The target was subunit IIA of a PTS sugar transporter from the Bacteroidota/Chlorobiota group: MKVSDLLTSGNVFHNLEAESKEELVKTMIQSLSAELGKENTMRATRAVMERESIMSTGVGKGLGIPHAKINGIERNFAVFARLKNPLEYGSIDDQDVELVFLLIGPDGQSTTHIKLLSRISRLMNNDQFRNAIKQAESADEIHKIFSEEESGMH

The starting design was a 64-residue helical minibinder: MSKKKSEFEILLDFSLDALIEYIENGKPTPSERLREVFKQFDPDDKEFQIIIKYIEILLYDYEN

The predicted pose of the binder on its target:
Amino acid sequence: MKVSDLLTSGNVFHNLEAESKEELVKTMIQSLSAELGKENTMRATRAVMERESIMSTGVGKGLGIPHAKINGIERNFAVFARLKNPLEYGSIDDQDVELVFLLIGPDGQSTTHIKLLSRISRLMNNDQFRNAIKQAESADEIHKIFSEEESGMH
Amino acid sequence: MSKKKSEFEILLDFSLDALIEYIENGKPTPSERLREVFKQFDPDDKEFQIIIKYIEILLYDYEN
């Protein structure tokens, strides 16, 4: 499964403003509210914040990968954001987070969930790819960069 | 044509592949070779800490 297939122009933020992890997660998941519905939007937001509180997903190099599994959905949802201002995130390398890939998956599909997180990790740890994302001028350009880079992966 | 991968990217790919194989095949803990590679890193090395962070996140999500 390609992570770029989970993205649309409606769930990519090219210049997101947020002053806290909670504001960031809430804003990103709200972009999915038409697909999730009000109840699952609230459940997903709570689940991601609870998961983040157990072990920060600030994985270094300016990347955060907030994620959770919830009941009541049958497919994966993703949101990508480039932040307008880097956010203190408790990252392992003490670098503030600028890029955020959020993943919501069905409970009971742990292997699929982990494979998607692994694919996100490989993609985002390519220095050229990250630099291209940082220089993009629109959400559509960001989505195109994801699609093009992933089409070259095996 | 593949792009040239950094040493960090190669090690991350190896570590993630090993973890996925462990998860999918139900084998016990990662192979002795993977453990030996991790023993060679300075625990204060930032790139080593990043790789360990990914493994910790994914193992937690597998187990919970």

Binder helix 1 lay along a helical stretch of the target that presented I114, K115, R122 and N125. Binder helix 3 crossed the target's loop from M55 to K61 and reached its R51, H67 and K69. The site thus mixed nonpolar surface with several positive charges. All structures and binding outcomes here came from computation, and none was measured. Each mutant was built on the current lead, initially the starting design, and compared with it. Replacements always refer to binder positions.

With D13E+K46D+I50F, the binder was predicted to bind the target much worse. No reliable bound structure emerged, so only the old contacts offered clues. Binder D13 had formed a salt bridge with target R122, K46 had paired with target D94 beside D93, and I50 had rested on target G60 and K61. An aspartate at 46 might have been repelled by those two target acids, although the longer acid at 13 or the ring at 50 could also have interfered.

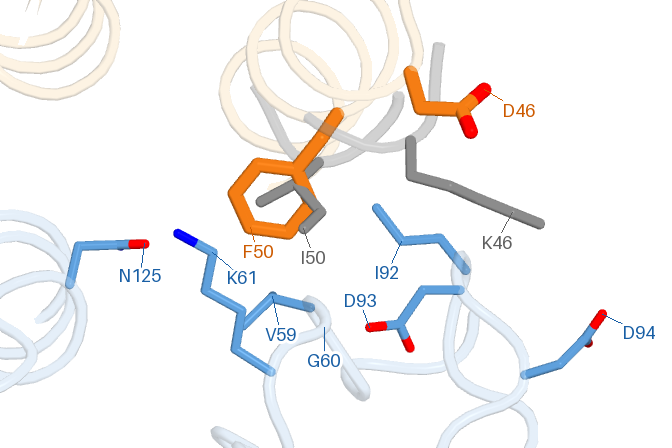
I50F and K46D near target G60, K61, D93 and D94, with old side chains in gray, new ones in orange and target residues in blue. In every panel, a dashed line is a polar contact in that particular model; the discussion ignores those that don't recur across predictions.

The F8E+L16W+D17I+L58I mutant seemed, in the model, to bind far less strongly than the current lead, and its placement was uncertain. In the lead, binder F8 touched target K61 and N125, L16 and D17 both engaged target R122, and L58 met target I114 and L117. Isoleucine at 17 could not keep the salt bridge, but it was only one of several possible causes.

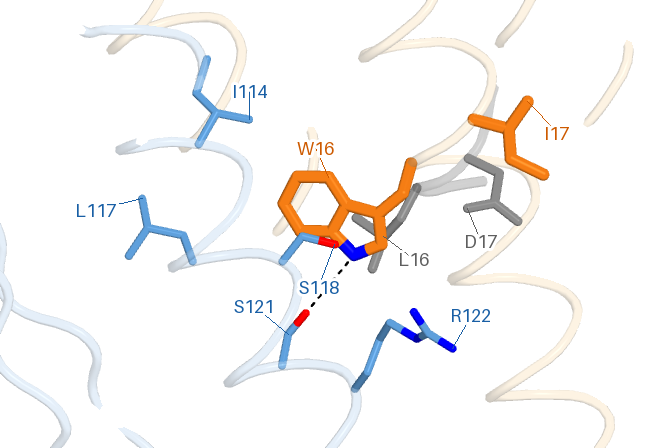
L16W and D17I near target S118, S121 and R122.

The computed outcome of F8D+E47S+I50L was a large loss of binding. There was no dependable complex to inspect. The replacements removed the ring at 8, took away the charge that paired with target K61 and reshaped the side chain lying on target G60 and K61. All three had contacted that lysine, so disturbing its surroundings was a plausible explanation.

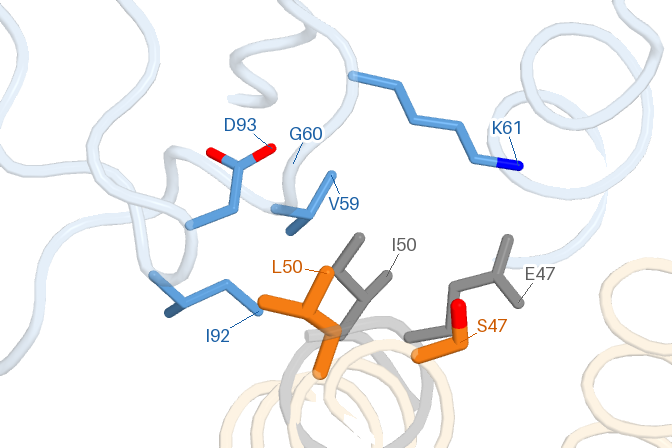
I50L and E47S near target V59, G60 and K61.

F8T+L12P+I20V+E56D appeared to leave predicted affinity much lower, again without a trustworthy binding position. Binder F8 and L12 had covered target N125, and I20 had leaned on target K115, whereas E56 only grazed target M55. Proline lacks the backbone hydrogen that a helix needs for its hydrogen bonds, so P12 may have distorted helix 1.

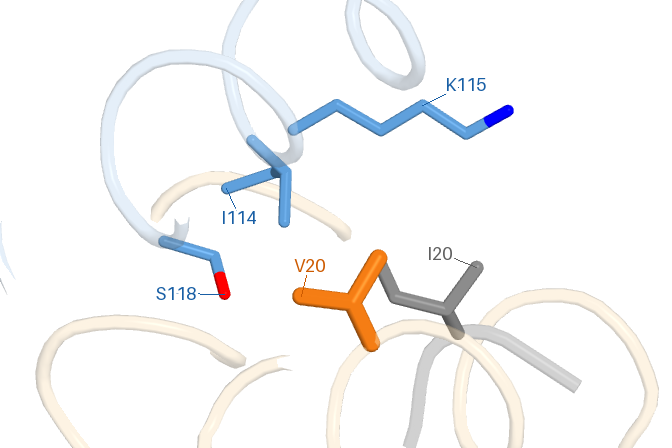
I20V near target I114, K115 and S118.

One would expect the Y54I mutant to bind much more tightly, and it became the current lead. The tyrosine, on helix 3, had contacted target V59, I65 and S121 and hydrogen-bonded to target N125. Isoleucine kept only V59 and S121. Elsewhere, binder I23 reached target T111, L58 traded target I114 for S118, and E9 stopped packing against target N125. This single replacement suggested that a compact nonpolar side chain let the helices settle better, even at the price of a hydrogen bond.

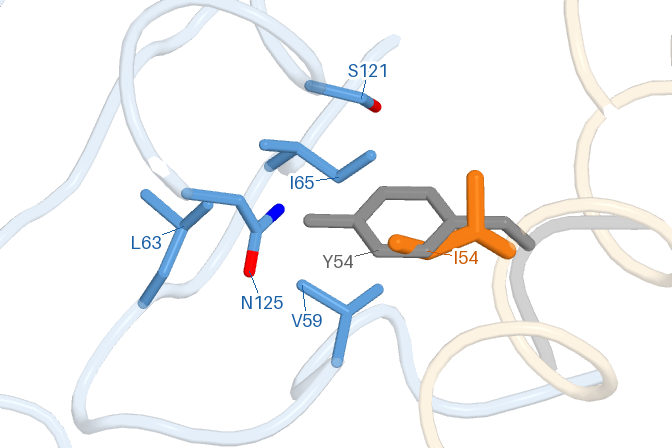
Y54I near target V59, I65, S121 and N125.

The modelled interaction benefited from S2D+R35E+K53Y+I57Q, and all four replacements were carried forward. Binder positions 2 and 35 had no lasting target contact before or after. Y53 preserved the lysine's contacts with target V59, I92 and the S56 backbone, and added packing on target M55 and S56. Where I57 had only brushed the surface, Q57 hydrogen-bonded to target R51 and lay against R51 and T57. Broader coverage of the loop may have helped, but no single replacement could be credited.

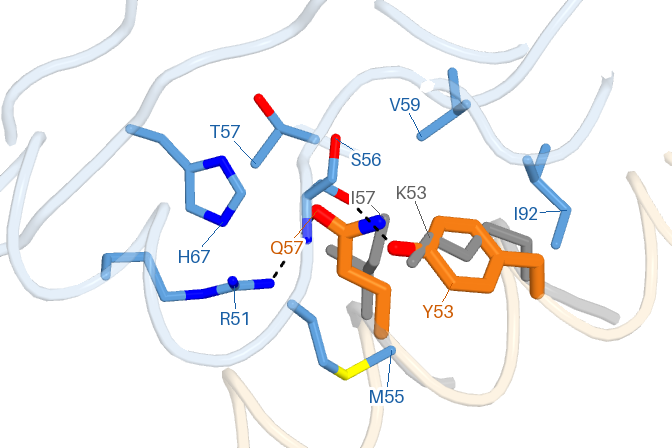
K53Y and I57Q near target R51, M55, S56, T57, V59 and I92.

Making F8Q+Y53V+I54N was predicted to worsen binding greatly. Binder Q8 scarcely reached target K61 and N125, and V53 kept only target I92 from the tyrosine's broad footprint. N54 stayed on target V59 and added a hydrogen bond to its backbone, while the salt bridge from binder E47 to target K61 disappeared. The new polar contact apparently could not offset these losses.

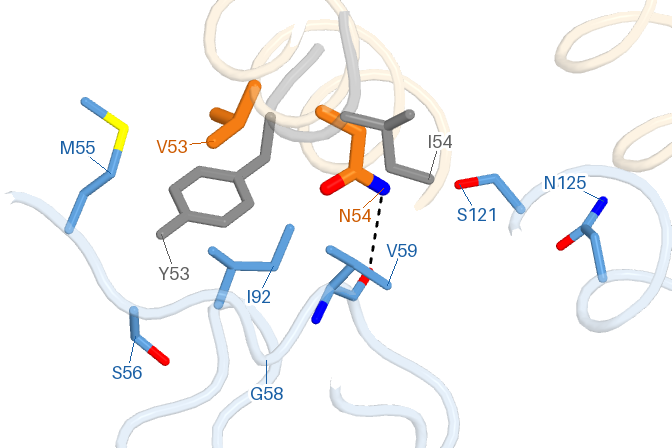
Y53V and I54N near target M55, S56, V59 and I92.

In the calculation, D17H+L58V+D61N seemed to bind far less strongly than the current lead. Binder H17 lost the salt bridge to target R122, and V58 moved from target L117 to I114. N61 retained hydrogen bonds to target H67 and K69 and touched target H113 and L117, but no longer paired with target R51. Removing two acids that had faced arginines was a likely cost.

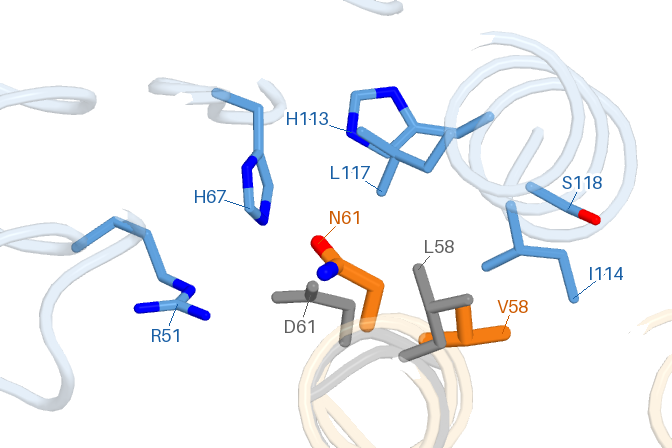
D61N and L58V near target R51, H67, H113, I114 and L117.

The predicted result of E47Y was a loss of binding. The glutamate had formed a salt bridge with target K61, which the tyrosine hardly touched, and binder I50 also slipped off target G60. As the only change, it gave direct evidence that this spot on helix 3 preferred the acid to an uncharged ring, presumably because of the lysine's positive charge.

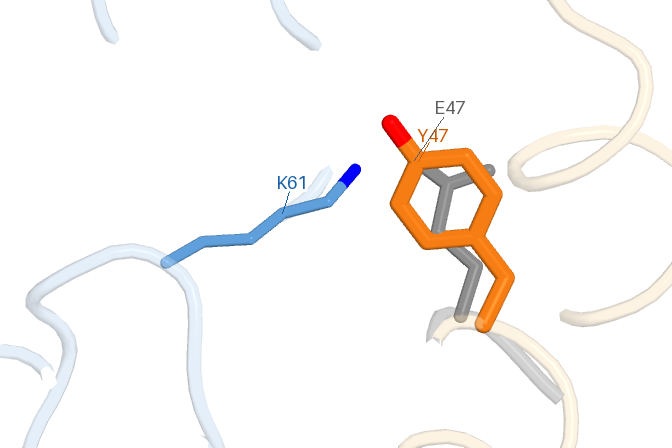
E47Y beside target K61.

It appeared that L16Y+L19W+Y53Q+Y60G left computed affinity much lower, and no convincing complex was obtained. Binder L16 had fitted against target S118 and R122, and L19 against target I114, so large rings there may have been crowded. The mutant also gave up the tyrosines lying on the target's loop and on its R51 and I54, and glycine tends to weaken a helix.

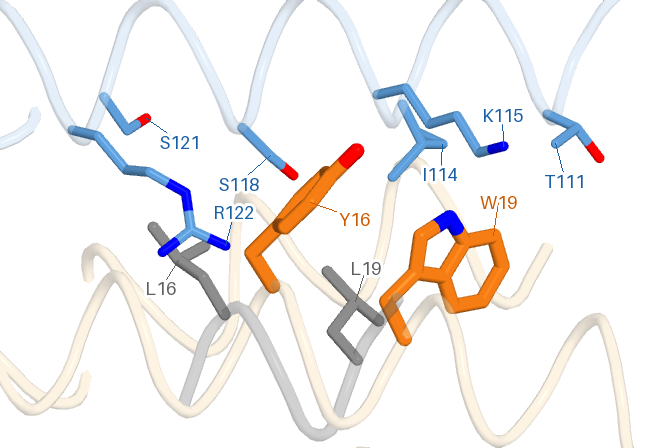
L16Y and L19W near target I114, S118 and R122, with the mutant superimposed on the earlier design's bound position.

The L12M+L19P+Q57M mutant was expected to bind much more weakly. Binder M12 still met target N125, but P19 lost target I114. M57 exchanged contacts with target R51 and T57 for packing on target M55, V59, I65 and H67. Binder F8 and E24 also lost packing on target N125 and K115, respectively. These changes along helix 1 were consistent with disruption by proline, though that was not tested alone.

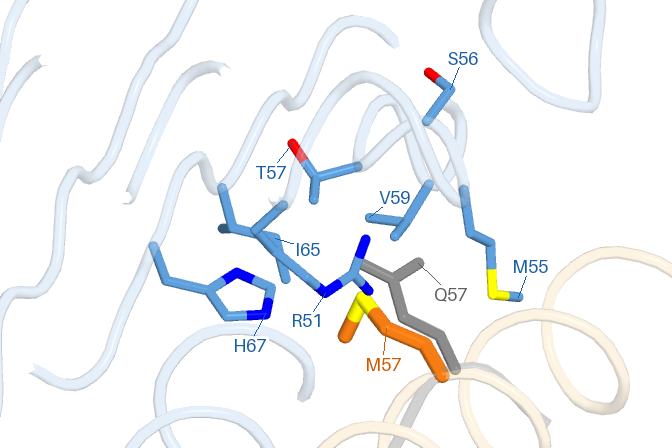
Q57M near target R51, M55, T57, V59, I65 and H67.

The predicted interaction suffered heavily with M1F+E9D+I20V+Y53L. Binder F1 found new contacts with target Q128, A132, I145 and E149, outside the main site. D9, like the glutamate before it, only skimmed target N125 and N126, and V20 stayed on target K115. L53 held target V59 and I92 but lost M55 and S56, including the backbone hydrogen bond. That was the clearest local loss, and it may have outweighed the extra contacts at the terminus.

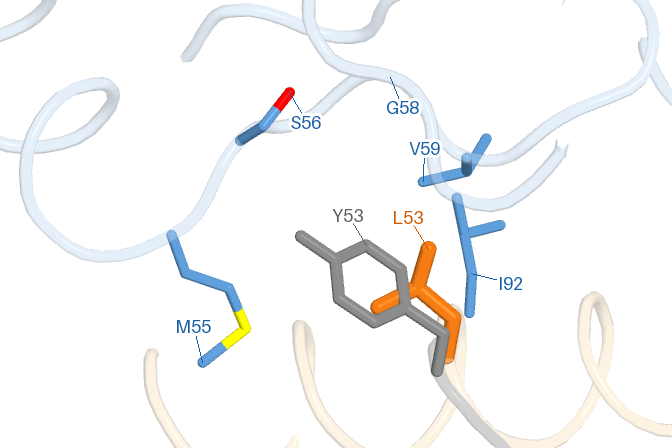
Y53L near target M55, S56, V59 and I92.

With D13M+I23L+I54M+Y60R, modelled binding was much worse. Binder M13 touched target R122 without a salt bridge, and L23 kept target I114 but lost T111. M54 reached beyond target V59 to I65, L117 and S121. R60 left target R51 and I54 for M55, perhaps repelled by the target's arginine. As with the original tyrosine, wider contact at binder position 54 did not guarantee a better design.

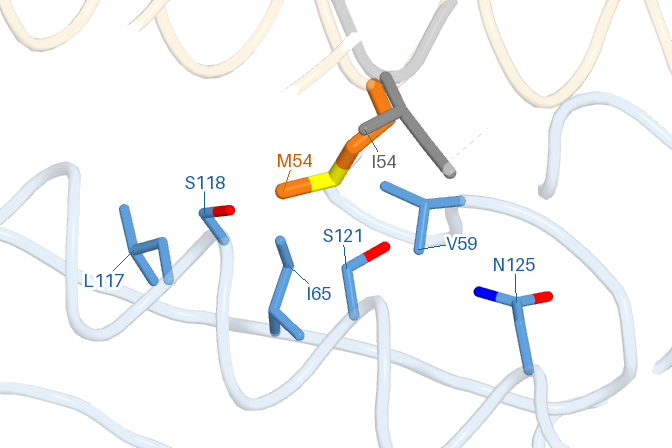
I54M near target V59, I65, L117 and S121.

M1H+L12S+L58M seemed to bind far less strongly than the current lead in the prediction. Binder position 1 remained away from the target. S12 stayed on target N125 and added a hydrogen bond, while M58 extended from target L117 to I114 and S118. These contacts did not explain the decline. Serine's poor helix-forming tendency was one possibility.

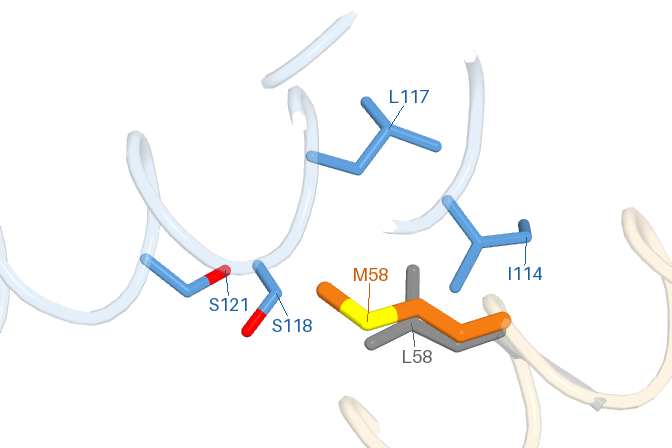
L58M near target I114, L117 and S118.

The computed outcome of Y60W was no real change in binding, and the tyrosine was retained. Both rings, near the end of helix 3, rested on target R51 and I54. An aromatic face suits a flat guanidinium group and a neighboring hydrocarbon side chain, and the larger ring evidently found nothing more to cover.

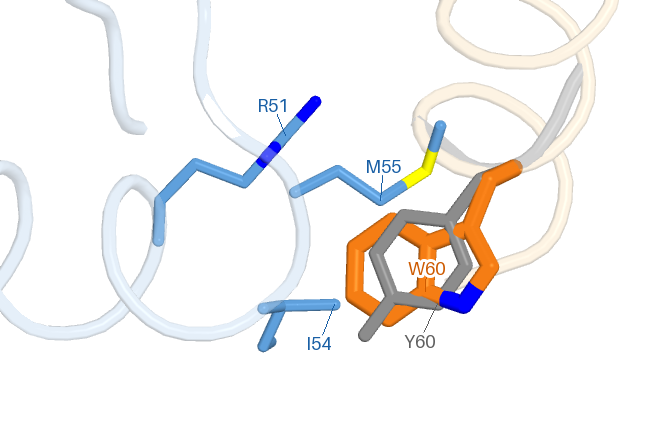
Y60W near target R51, I54 and M55.

Q57L appeared to leave predicted affinity about where it was, so glutamine stayed. Leucine gave up the hydrogen bond and packing with target R51, kept target T57 and added M55. Binder L58 and D61 gained packing on target S118 and R51, respectively. The hydrogen bond from position 57 therefore looked dispensable, perhaps because nonpolar contact could substitute for it.

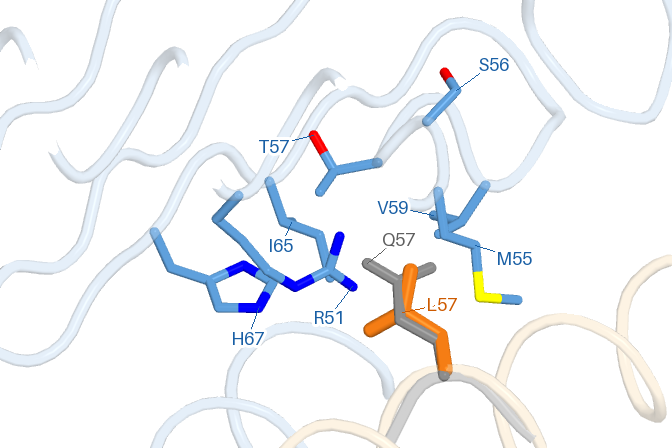
Q57L near target R51, M55 and T57.

One would expect I23V+K46M+L58F to bind more tightly, and it replaced the current lead. Binder V23 kept target I114 and exchanged packing on target T111 for a backbone hydrogen bond. M46 touched target D93, whereas K46 had by then lost steady contact. F58 spread from target L117 to I65, I114, S118 and S121 as well. Methionine had reached some of these without a better outcome, so the rigid ring may have filled this largely nonpolar patch better, although the accompanying replacements prevented a firm attribution.

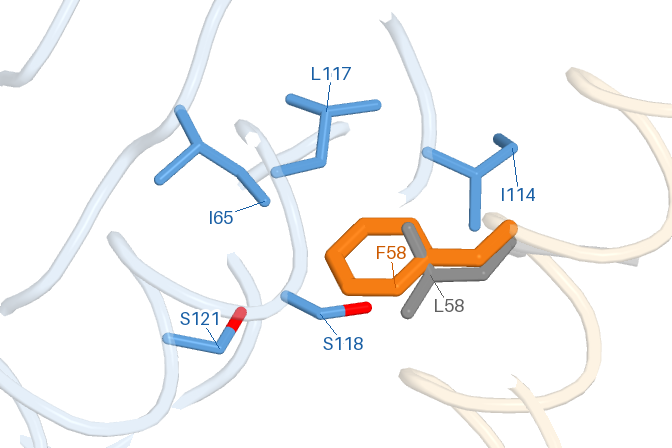
L58F near target I65, I114, L117, S118 and S121.

That mutant was the best design overall, with a confidently modelled interface and far better predicted binding than the start. It carried S2D+I23V+R35E+K46M+K53Y+Y54I+I57Q+L58F: MDKKKSEFEILLDFSLDALIEYVENGKPTPSERLEEVFKQFDPDDMEFQIIIYIIEQFLYDYEN

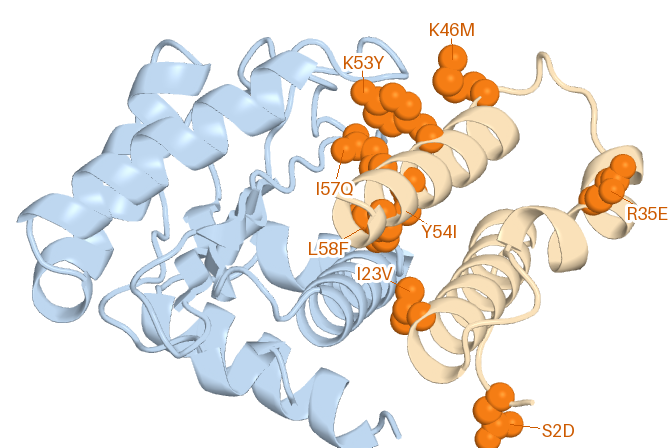
The final complex, with the target in pale blue, the binder in pale orange and side chains that differ from the start as orange spheres.

For this target, the predictions favored a nonpolar center on binder helix 3, bordered by acids. The firmest evidence supported compact isoleucine at binder position 54, against target V59, and glutamate at 47, opposite target K61. Grouped replacements pointed more tentatively to tyrosine at 53 across the target's loop and phenylalanine at 58 around target L117. Position 60 accepted either tyrosine or tryptophan, and 57 either glutamine or leucine.

The favored designs also kept binder D13 and D17 facing target R122, E24 facing target K115 and D61 facing target R51, with nonpolar residues at 8, 12, 16, 19, 20 and 50. The predictions argued against neutralizing acids opposite the target's positive charges, putting proline into helix 1 or replacing the rings at 8 and 53 with smaller side chains, though most of these warnings came from combined changes. Extra contacts or hydrogen bonds alone were no assurance of better predicted binding.